The target is a bacterial 6-carboxy-5,6,7,8-tetrahydropterin synthase.

Target sequence: MFAKDLHKTKLGDVRYTITQSFTFDASHNLRPEDFAYLKEPGSKIFDDLFKCFSNHGHTYKLDIAWEGFPTDEKPMIYPFGFLKKFAKELVACCDHRNLNEVFPWPTTLENLANWFFKRLLIYESEKIRLKSVELREGENNRVKVEKI

Starting minibinder sequence: MTRLELLKEVGEKFKNTPGVPAPYFESPYENLEEFLKSKGFTDEEIAAAQKIVKGMKTIDAQYDFTLELKQRLQ

A model of the two together, with the target as the first chain:
Amino acid sequence: MFAKDLHKTKLGDVRYTITQSFTFDASHNLRPEDFAYLKEPGSKIFDDLFKCFSNHGHTYKLDIAWEGFPTDEKPMIYPFGFLKKFAKELVACCDHRNLNEVFPWPTTLENLANWFFKRLLIYESEKIRLKSVELREGENNRVKVEKI
Amino acid sequence: MTRLELLKEVGEKFKNTPGVPAPYFESPYENLEEFLKSKGFTDEEIAAAQKIVKGMKTIDAQYDFTLELKQRLQ
């Protein structure tokens, strides 16, 4: 009764998020033809991408957020070892690879983050829900995909 | 529809899904097996599902097949 009420008081207007982080190193380039829509008179946007059109590398950081609720009977939402296992093979697809050889589509942060999000959906259950995937390249650029 | 007919239908839907070439990934295969057991599938029905997923040419196909089955069999 007491331990049960303790978890209920924490479950008022709160959410529990479990975050797992992974790092991988990969090369890629963007293809100019995929970004022709950015070519507009007076705009520098397309021209500012010129460095991205040559092969280059990043250290990527992948943050996967899962949501769940602990109970008195099940005080761990989900074992971290299993959550790590869910992403391990997906990360290995990318690590030390040229992403243009891995993926058939433009390797933007948006597309990569979306791919991780879509692949992780199979691991959702009554215990955990996939809340978000955030993918960072270098230190300054990141994209987060969240469930609506 | 029988379980075997469902597996075949979903397999045909995703067999040509483009993506990462998949020799064999364990995670979608193990996840699917556990799920189908929980839904009362027989060993023969599970083996049929495993044959389909192992025949997928991309991991994207394997994952999409698994997800579709989980959604339809909730």

All structures and outcomes described here are computed predictions rather than measurements, and experiments might show otherwise.

## Variant 1: P21K

P21K replaces a binder loop proline that only grazes target V102. If tested, the variant is predicted to come out ahead of the starting design, and it becomes the incumbent, the design on which further mutations are made. K21 has no lasting target contact, while binder S27 trades a backbone hydrogen bond to target E89 for a hydrogen bond to target Y123. These contacts do not clearly explain the gain.

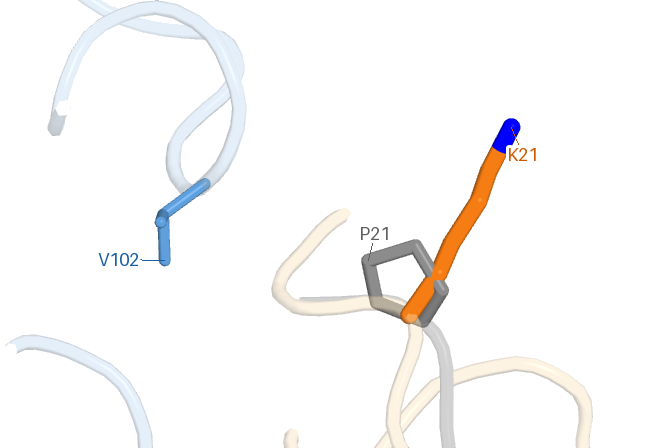
P21K beside target V102, with the old side chain in gray, the new one in orange and the target in blue. Throughout, dashed lines are the polar contacts of just the one model drawn; the discussion ignores those that don't recur across predictions.

## Variant 2: D64P and L67G

In binder helix 4, D64P replaces an aspartate salt-bridged to target R119, and L67G removes a side chain resting on target L121 and I122. When the pair is modeled, the complex is severely destabilized, and no reliable binding arrangement emerges. Lost hydrophobic packing and glycine's low helix propensity may contribute, although this variant cannot separate the mutations.

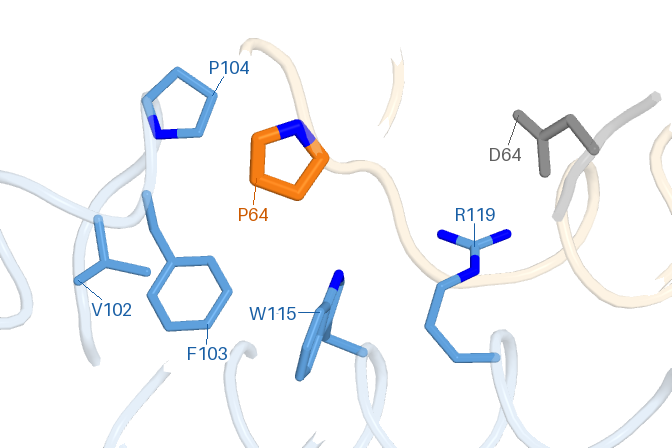
D64P, with the variant overlaid on the earlier design's pose, and target residues including W115 and R119.

## Variant 3: T58N and T66L

T58N alters a binder loop residue with no stable target contact, and T66L alters a helix 4 residue lying against target I122. The takeaway is that predicted binding deteriorates, so the incumbent stays. N58 still has no partner and L66 still meets I122, so neither contact explains the loss or shows which mutation causes it.

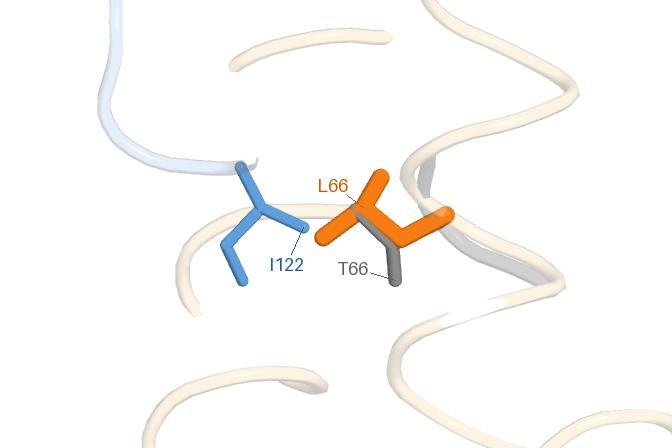
T66L beside target I122.

## Variant 4: V20L and Y63D

V20L enlarges a binder loop valine nestled among target C93, V102, F103 and W115. Y63D replaces a helix 4 tyrosine that contacts target L90, R119, I122 and Y123 and hydrogen-bonds to the last. In a test, this variant is expected to fall far behind the incumbent. It has no dependable placement on the target, plausibly because a short, charged aspartate cannot replace an aromatic ring on a largely nonpolar surface. Leucine may also crowd the valine's site.

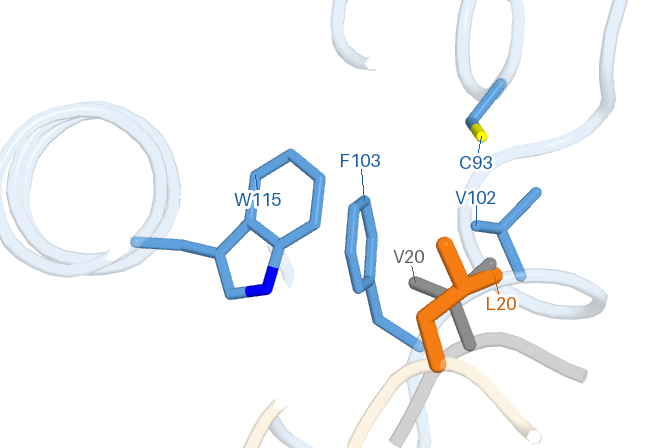
V20L with target C93, V102, F103 and W115.

## Variant 5: F25K

F25K substitutes lysine for a binder loop phenylalanine lying across target E89 and C93. When it is modeled, the complex is destabilized. K25 holds no steady contact, and binder E26 now sits near the like charge of target E89. The ring's packing appears to be worth more than a positive charge that could, in principle, pair with that glutamate.

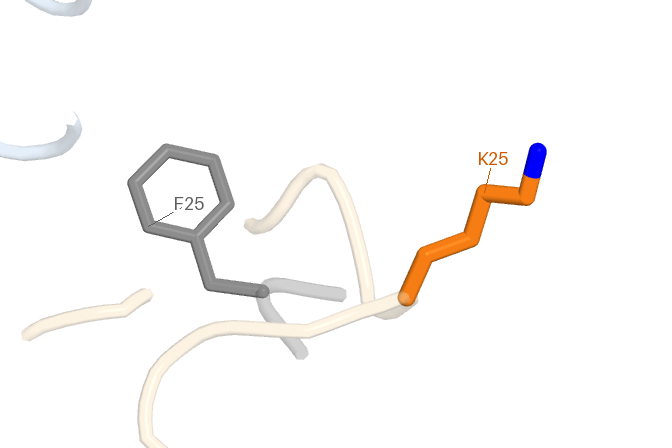
F25K, with the old binder overlaid on the new pose and no target residue near enough to draw.

## Variant 6: G19A and V20G

G19A adds a methyl group where the binder loop brushes target V102 and P104, and V20G removes the side chain contacting target C93, V102, F103 and W115. Predicted binding deteriorates sharply, and the binder's position becomes uncertain. Uncovering the hydrophobic patch is a likely cause, though alanine could also restrict a backbone shape that glycine allows.

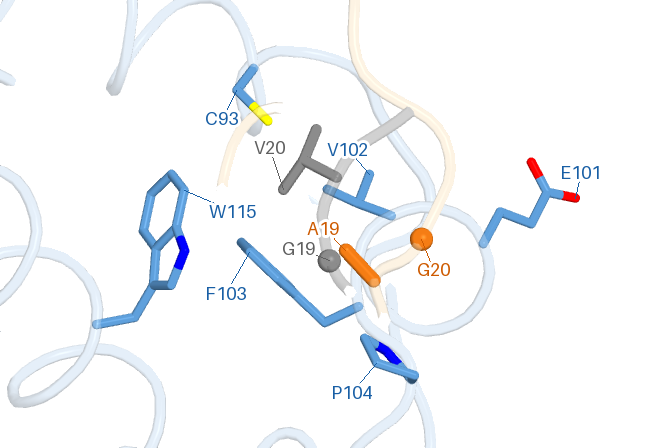
V20G and G19A with target residues including C93, V102, F103, P104 and W115.

## Variant 7: S27G and D60K

S27G removes a binder helix 2 serine that touches target K85 and hydrogen-bonds to target Y123. D60K reverses the charge of a helix 4 aspartate that hydrogen-bonds to target W115 and forms a salt bridge with target R119. If tested, the pair is predicted to trail the incumbent by a wide margin. No well-defined complex results, perhaps because lysine repels R119, though the lost serine may matter too.

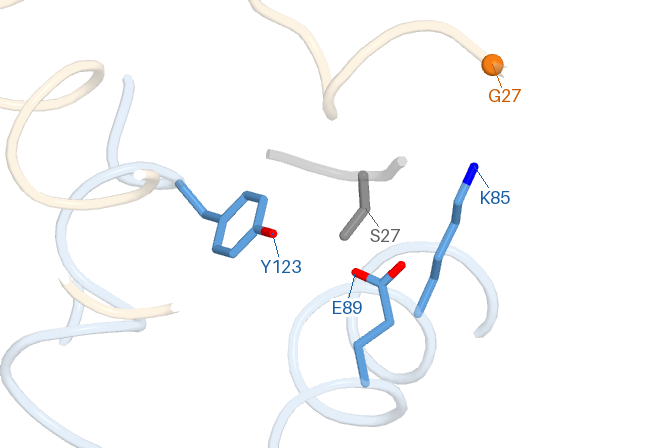
S27G, with the variant overlaid on the earlier design's pose, and target K85, E89 and Y123.

## Variant 8: E26K

E26K reverses a charge in binder helix 2, at a residue in marginal contact with target E89. When it is modeled, the stability of the complex is essentially unaffected, and the incumbent is retained. K26 and binder S27 each gain a backbone hydrogen bond to E89. Such bonds need no particular side chain and no salt bridge forms, which may be why the charge matters little.

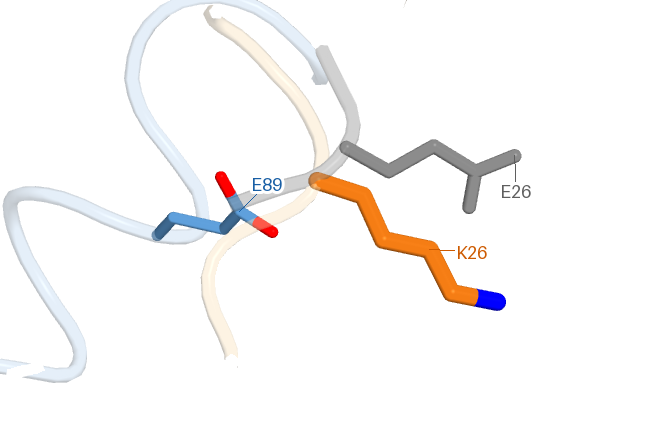
E26K beside target E89.

## Variant 9: F25D and L67M

F25D replaces the binder loop ring that covers target E89 and C93, while L67M changes the helix 4 leucine against target L121 and I122. The upshot is a large predicted loss of binding, with no trustworthy pose. Aspartate would give up the ring's packing and bring a negative charge toward E89, making it a likelier cause than the conservative methionine, but neither mutation is isolated.

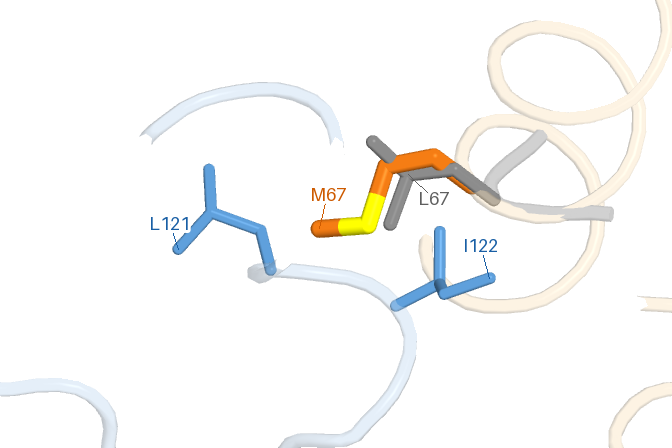
L67M with target L121 and I122.

## Variant 10: A22V and F25K

A22V changes a binder loop alanine without a regular target partner, and F25K again replaces the ring on target E89 and C93. A test is expected to place this variant behind the incumbent. V22 gains no stable contact and K25 only skims E89. The result resembles F25K alone, suggesting that valine does not make up for the missing ring.

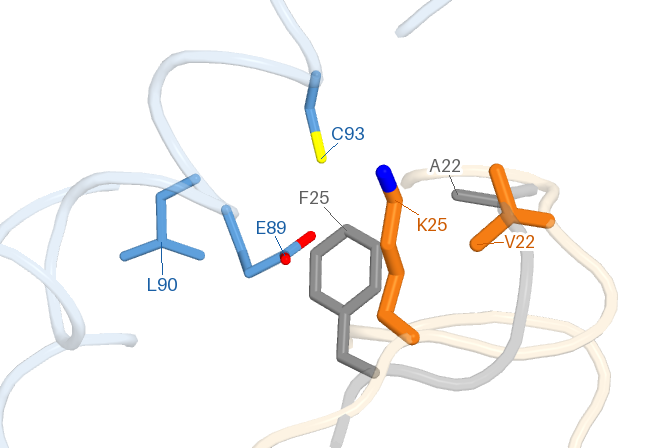
F25K and A22V with target E89, L90 and C93.

## Variant 11: P28W

P28W introduces a bulky ring in binder helix 2, where proline lightly touches target E89, I122 and Y123. When it is modeled, the complex is destabilized. W28 does pack against I122, so the contacts alone do not explain the loss; the helix may benefit from proline's compact, rigid shape.

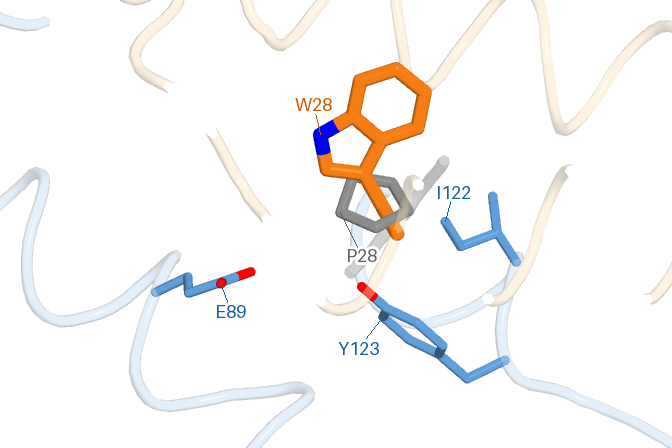
P28W with target E89, I122 and Y123.

## Variant 12: K70R

K70R keeps the charge of a binder helix 4 lysine that hydrogen-bonds to the backbone of target I122. Predicted binding holds steady, and the mutation is not kept. R70 bonds to the backbones of target I122 and E124 and leans on I122, while binder S27 loses its hydrogen bond to target Y123. Either basic residue seems adequate here.

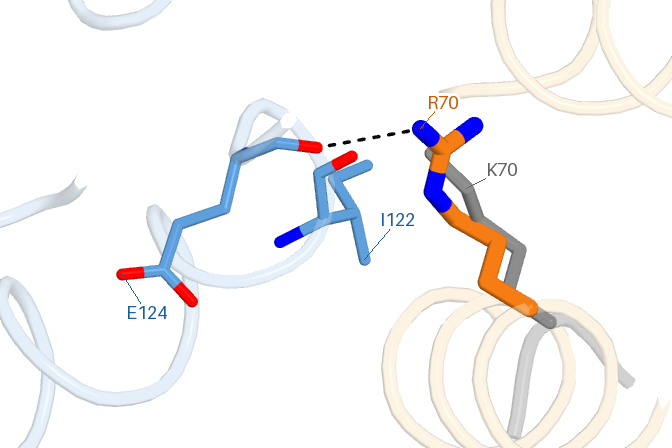
K70R with target I122 and E124.

## Variant 13: Y63V

Y63V shrinks the binder helix 4 tyrosine that sits among target L90, R119, I122 and Y123. If tested, it is predicted to come out far behind the incumbent, and the binder can no longer be placed reliably. Valine is hydrophobic but lacks the ring's reach and the hydroxyl available to bond with Y123. This single mutation suggests that nonpolar character alone is insufficient at position 63.

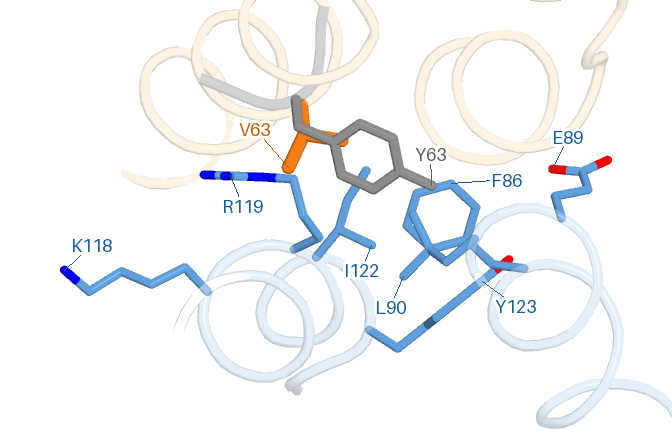
Y63V with target residues including L90, R119, I122 and Y123.

## Variant 14: T66I

T66I replaces the binder helix 4 threonine that rests on target I122. When it is modeled, the complex is stabilized, and T66I joins P21K in the incumbent. I66 keeps the I122 contact, while binder S27 regains its backbone hydrogen bond to target E89 and packs against target Y123 instead of bonding to it. Isoleucine retains threonine's β-branched shape but is more hydrophobic, which probably suits I122. Leucine lacks that shape, although its earlier result is confounded by T58N.

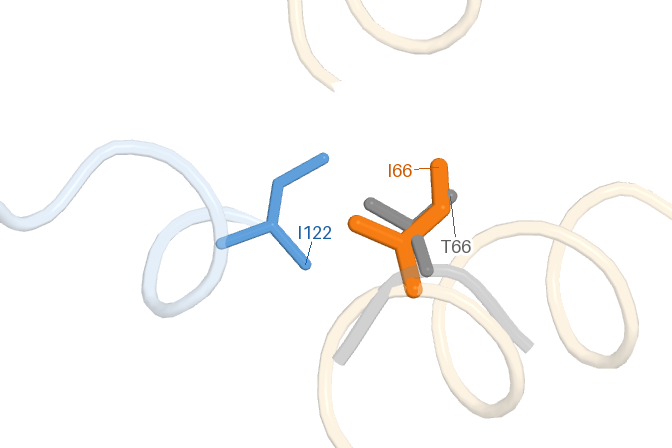
T66I beside target I122.

## Variant 15: I59Y

I59Y places an aromatic residue where an isoleucine of binder helix 4 meets target W115. The takeaway is that predicted binding deteriorates greatly. Y59 loses the W115 packing and only brushes target E89 and L90, and a new hydrogen bond from binder N31 to the backbone of target I122 does not compensate. Tyrosine is probably too large to fit where isoleucine does.

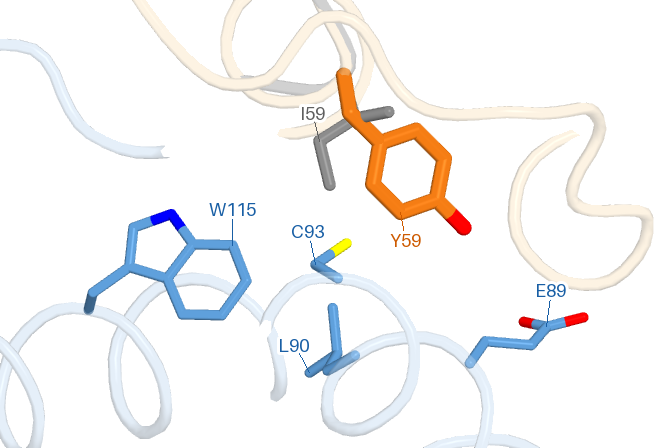
I59Y with target E89, L90, C93 and W115.

## Variant 16: G19M and D60W

G19M enlarges the binder loop glycine bordering target V102 and P104, and D60W replaces the helix 4 aspartate bonded to target W115 and R119. In a test, the pair is expected to fall well short of the incumbent. No credible binding mode is found. Tryptophan cannot reproduce the salt bridge, and either larger side chain might clash, so the cause remains unassigned.

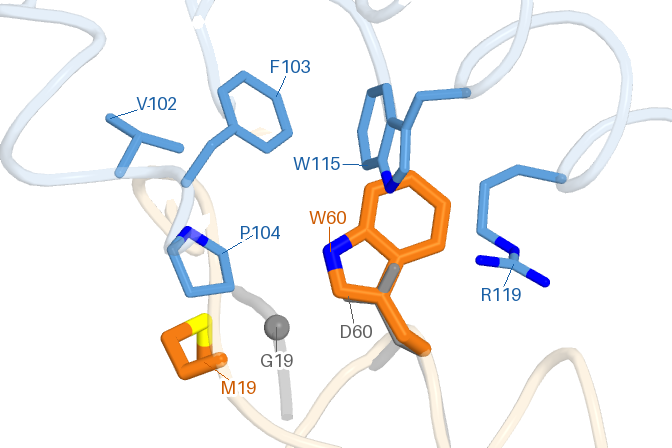
D60W and G19M, with the variant overlaid on the earlier design's pose, and target V102, F103, P104, W115 and R119.

## Variant 17: D64P

D64P, now alone, replaces the binder helix 4 aspartate paired with target R119. When it is modeled, the complex is about as stable as before, and the incumbent stands. P64 packs against R119, as binder D60 now does too. The salt bridge from position 64 thus appears dispensable, which points to L67G or the combination as the problem in variant 2, although that variant also lacks T66I.

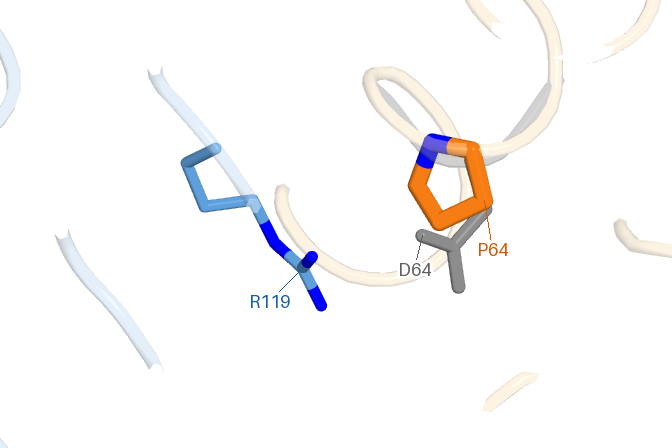
D64P beside target R119.

## Variant 18: P23M and Q50M

P23M lies in a binder loop and Q50M in helix 3, and neither original residue consistently touches the target. Predicted binding improves, so both mutations enter the incumbent. M23 reaches target C93, whereas M50 still has no stable contact, and binder S27 exchanges a hydrogen bond to target E89 for one to target Y123. Extra nonpolar cover over C93 is a plausible reason, but an indirect contribution from Q50M cannot be excluded.

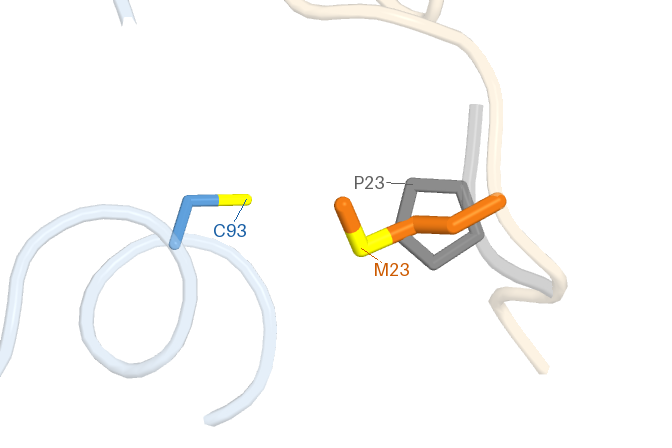
P23M beside target C93.

## Variant 19: E30S and L67Y

E30S replaces a binder helix 2 glutamate salt-bridged to target K85, and L67Y enlarges the helix 4 leucine on target L121 and I122. If tested, the pair is predicted to come out ahead of the incumbent, and both are kept. S30 has no lasting contact, Y67 preserves the leucine's packing, and binder S27 now touches target F86 and moves its hydrogen bond from target Y123 back to target E89. The broader ring may cover L121 and I122 better, or helix 2 may settle more favorably; the effects are not separated.

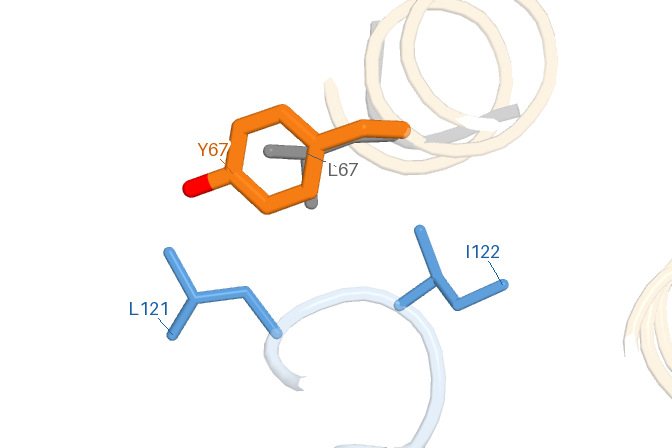
L67Y with target L121 and I122.

## The final design and the target's preferences

The best design overall is variant 19, which carries P21K, P23M, E30S, Q50M, T66I and L67Y and is predicted to bind far better than the starting design.

Final sequence: MTRLELLKEVGEKFKNTPGVKAMYFESPYSNLEEFLKSKGFTDEEIAAAMKIVKGMKTIDAQYDFIYELKQRLQ

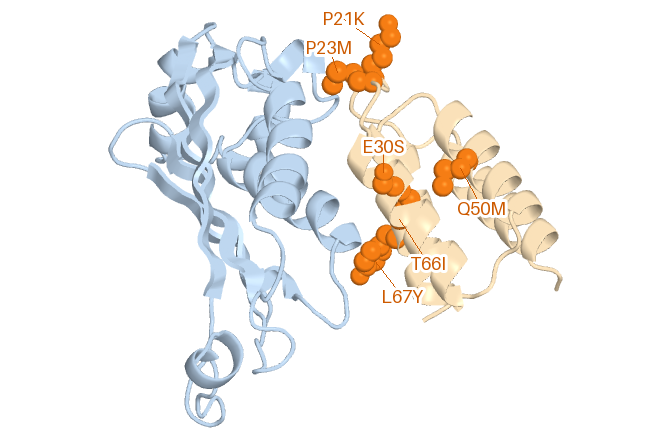
The whole final complex, with the target in pale blue, the binder in pale orange and the side chains that differ from the start as orange spheres.

The predictions favor a binder that covers the target's hydrophobic surfaces with closely fitting side chains. Single mutations give the clearest support to tyrosine at binder position 63 against target L90, R119, I122 and Y123, isoleucine at 59 against target W115, phenylalanine at 25 over target E89 and C93, and isoleucine at 66 against target I122. Paired mutations suggest, less firmly, valine at 20 for the patch around target V102 and F103, methionine at 23 for target C93, and a large residue such as tyrosine at 67 for target L121 and I122.

Among polar contacts, the predictions favor keeping binder D60 opposite target W115 and R119, and binder S27 beside target E89, although neither is mutated alone. Binder positions 26, 64 and 70 tolerate the substitutions tried, and the salt bridge from position 30 appears expendable, with binder E26 pairing with target K85 in the final complex. The changes to avoid, according to the predictions, are charged residues in place of the rings at binder positions 25 and 63, a small side chain at 63, bulky aromatics at 28 and 59, and probably glycine at 20 or 67 or loss of the acid at 60.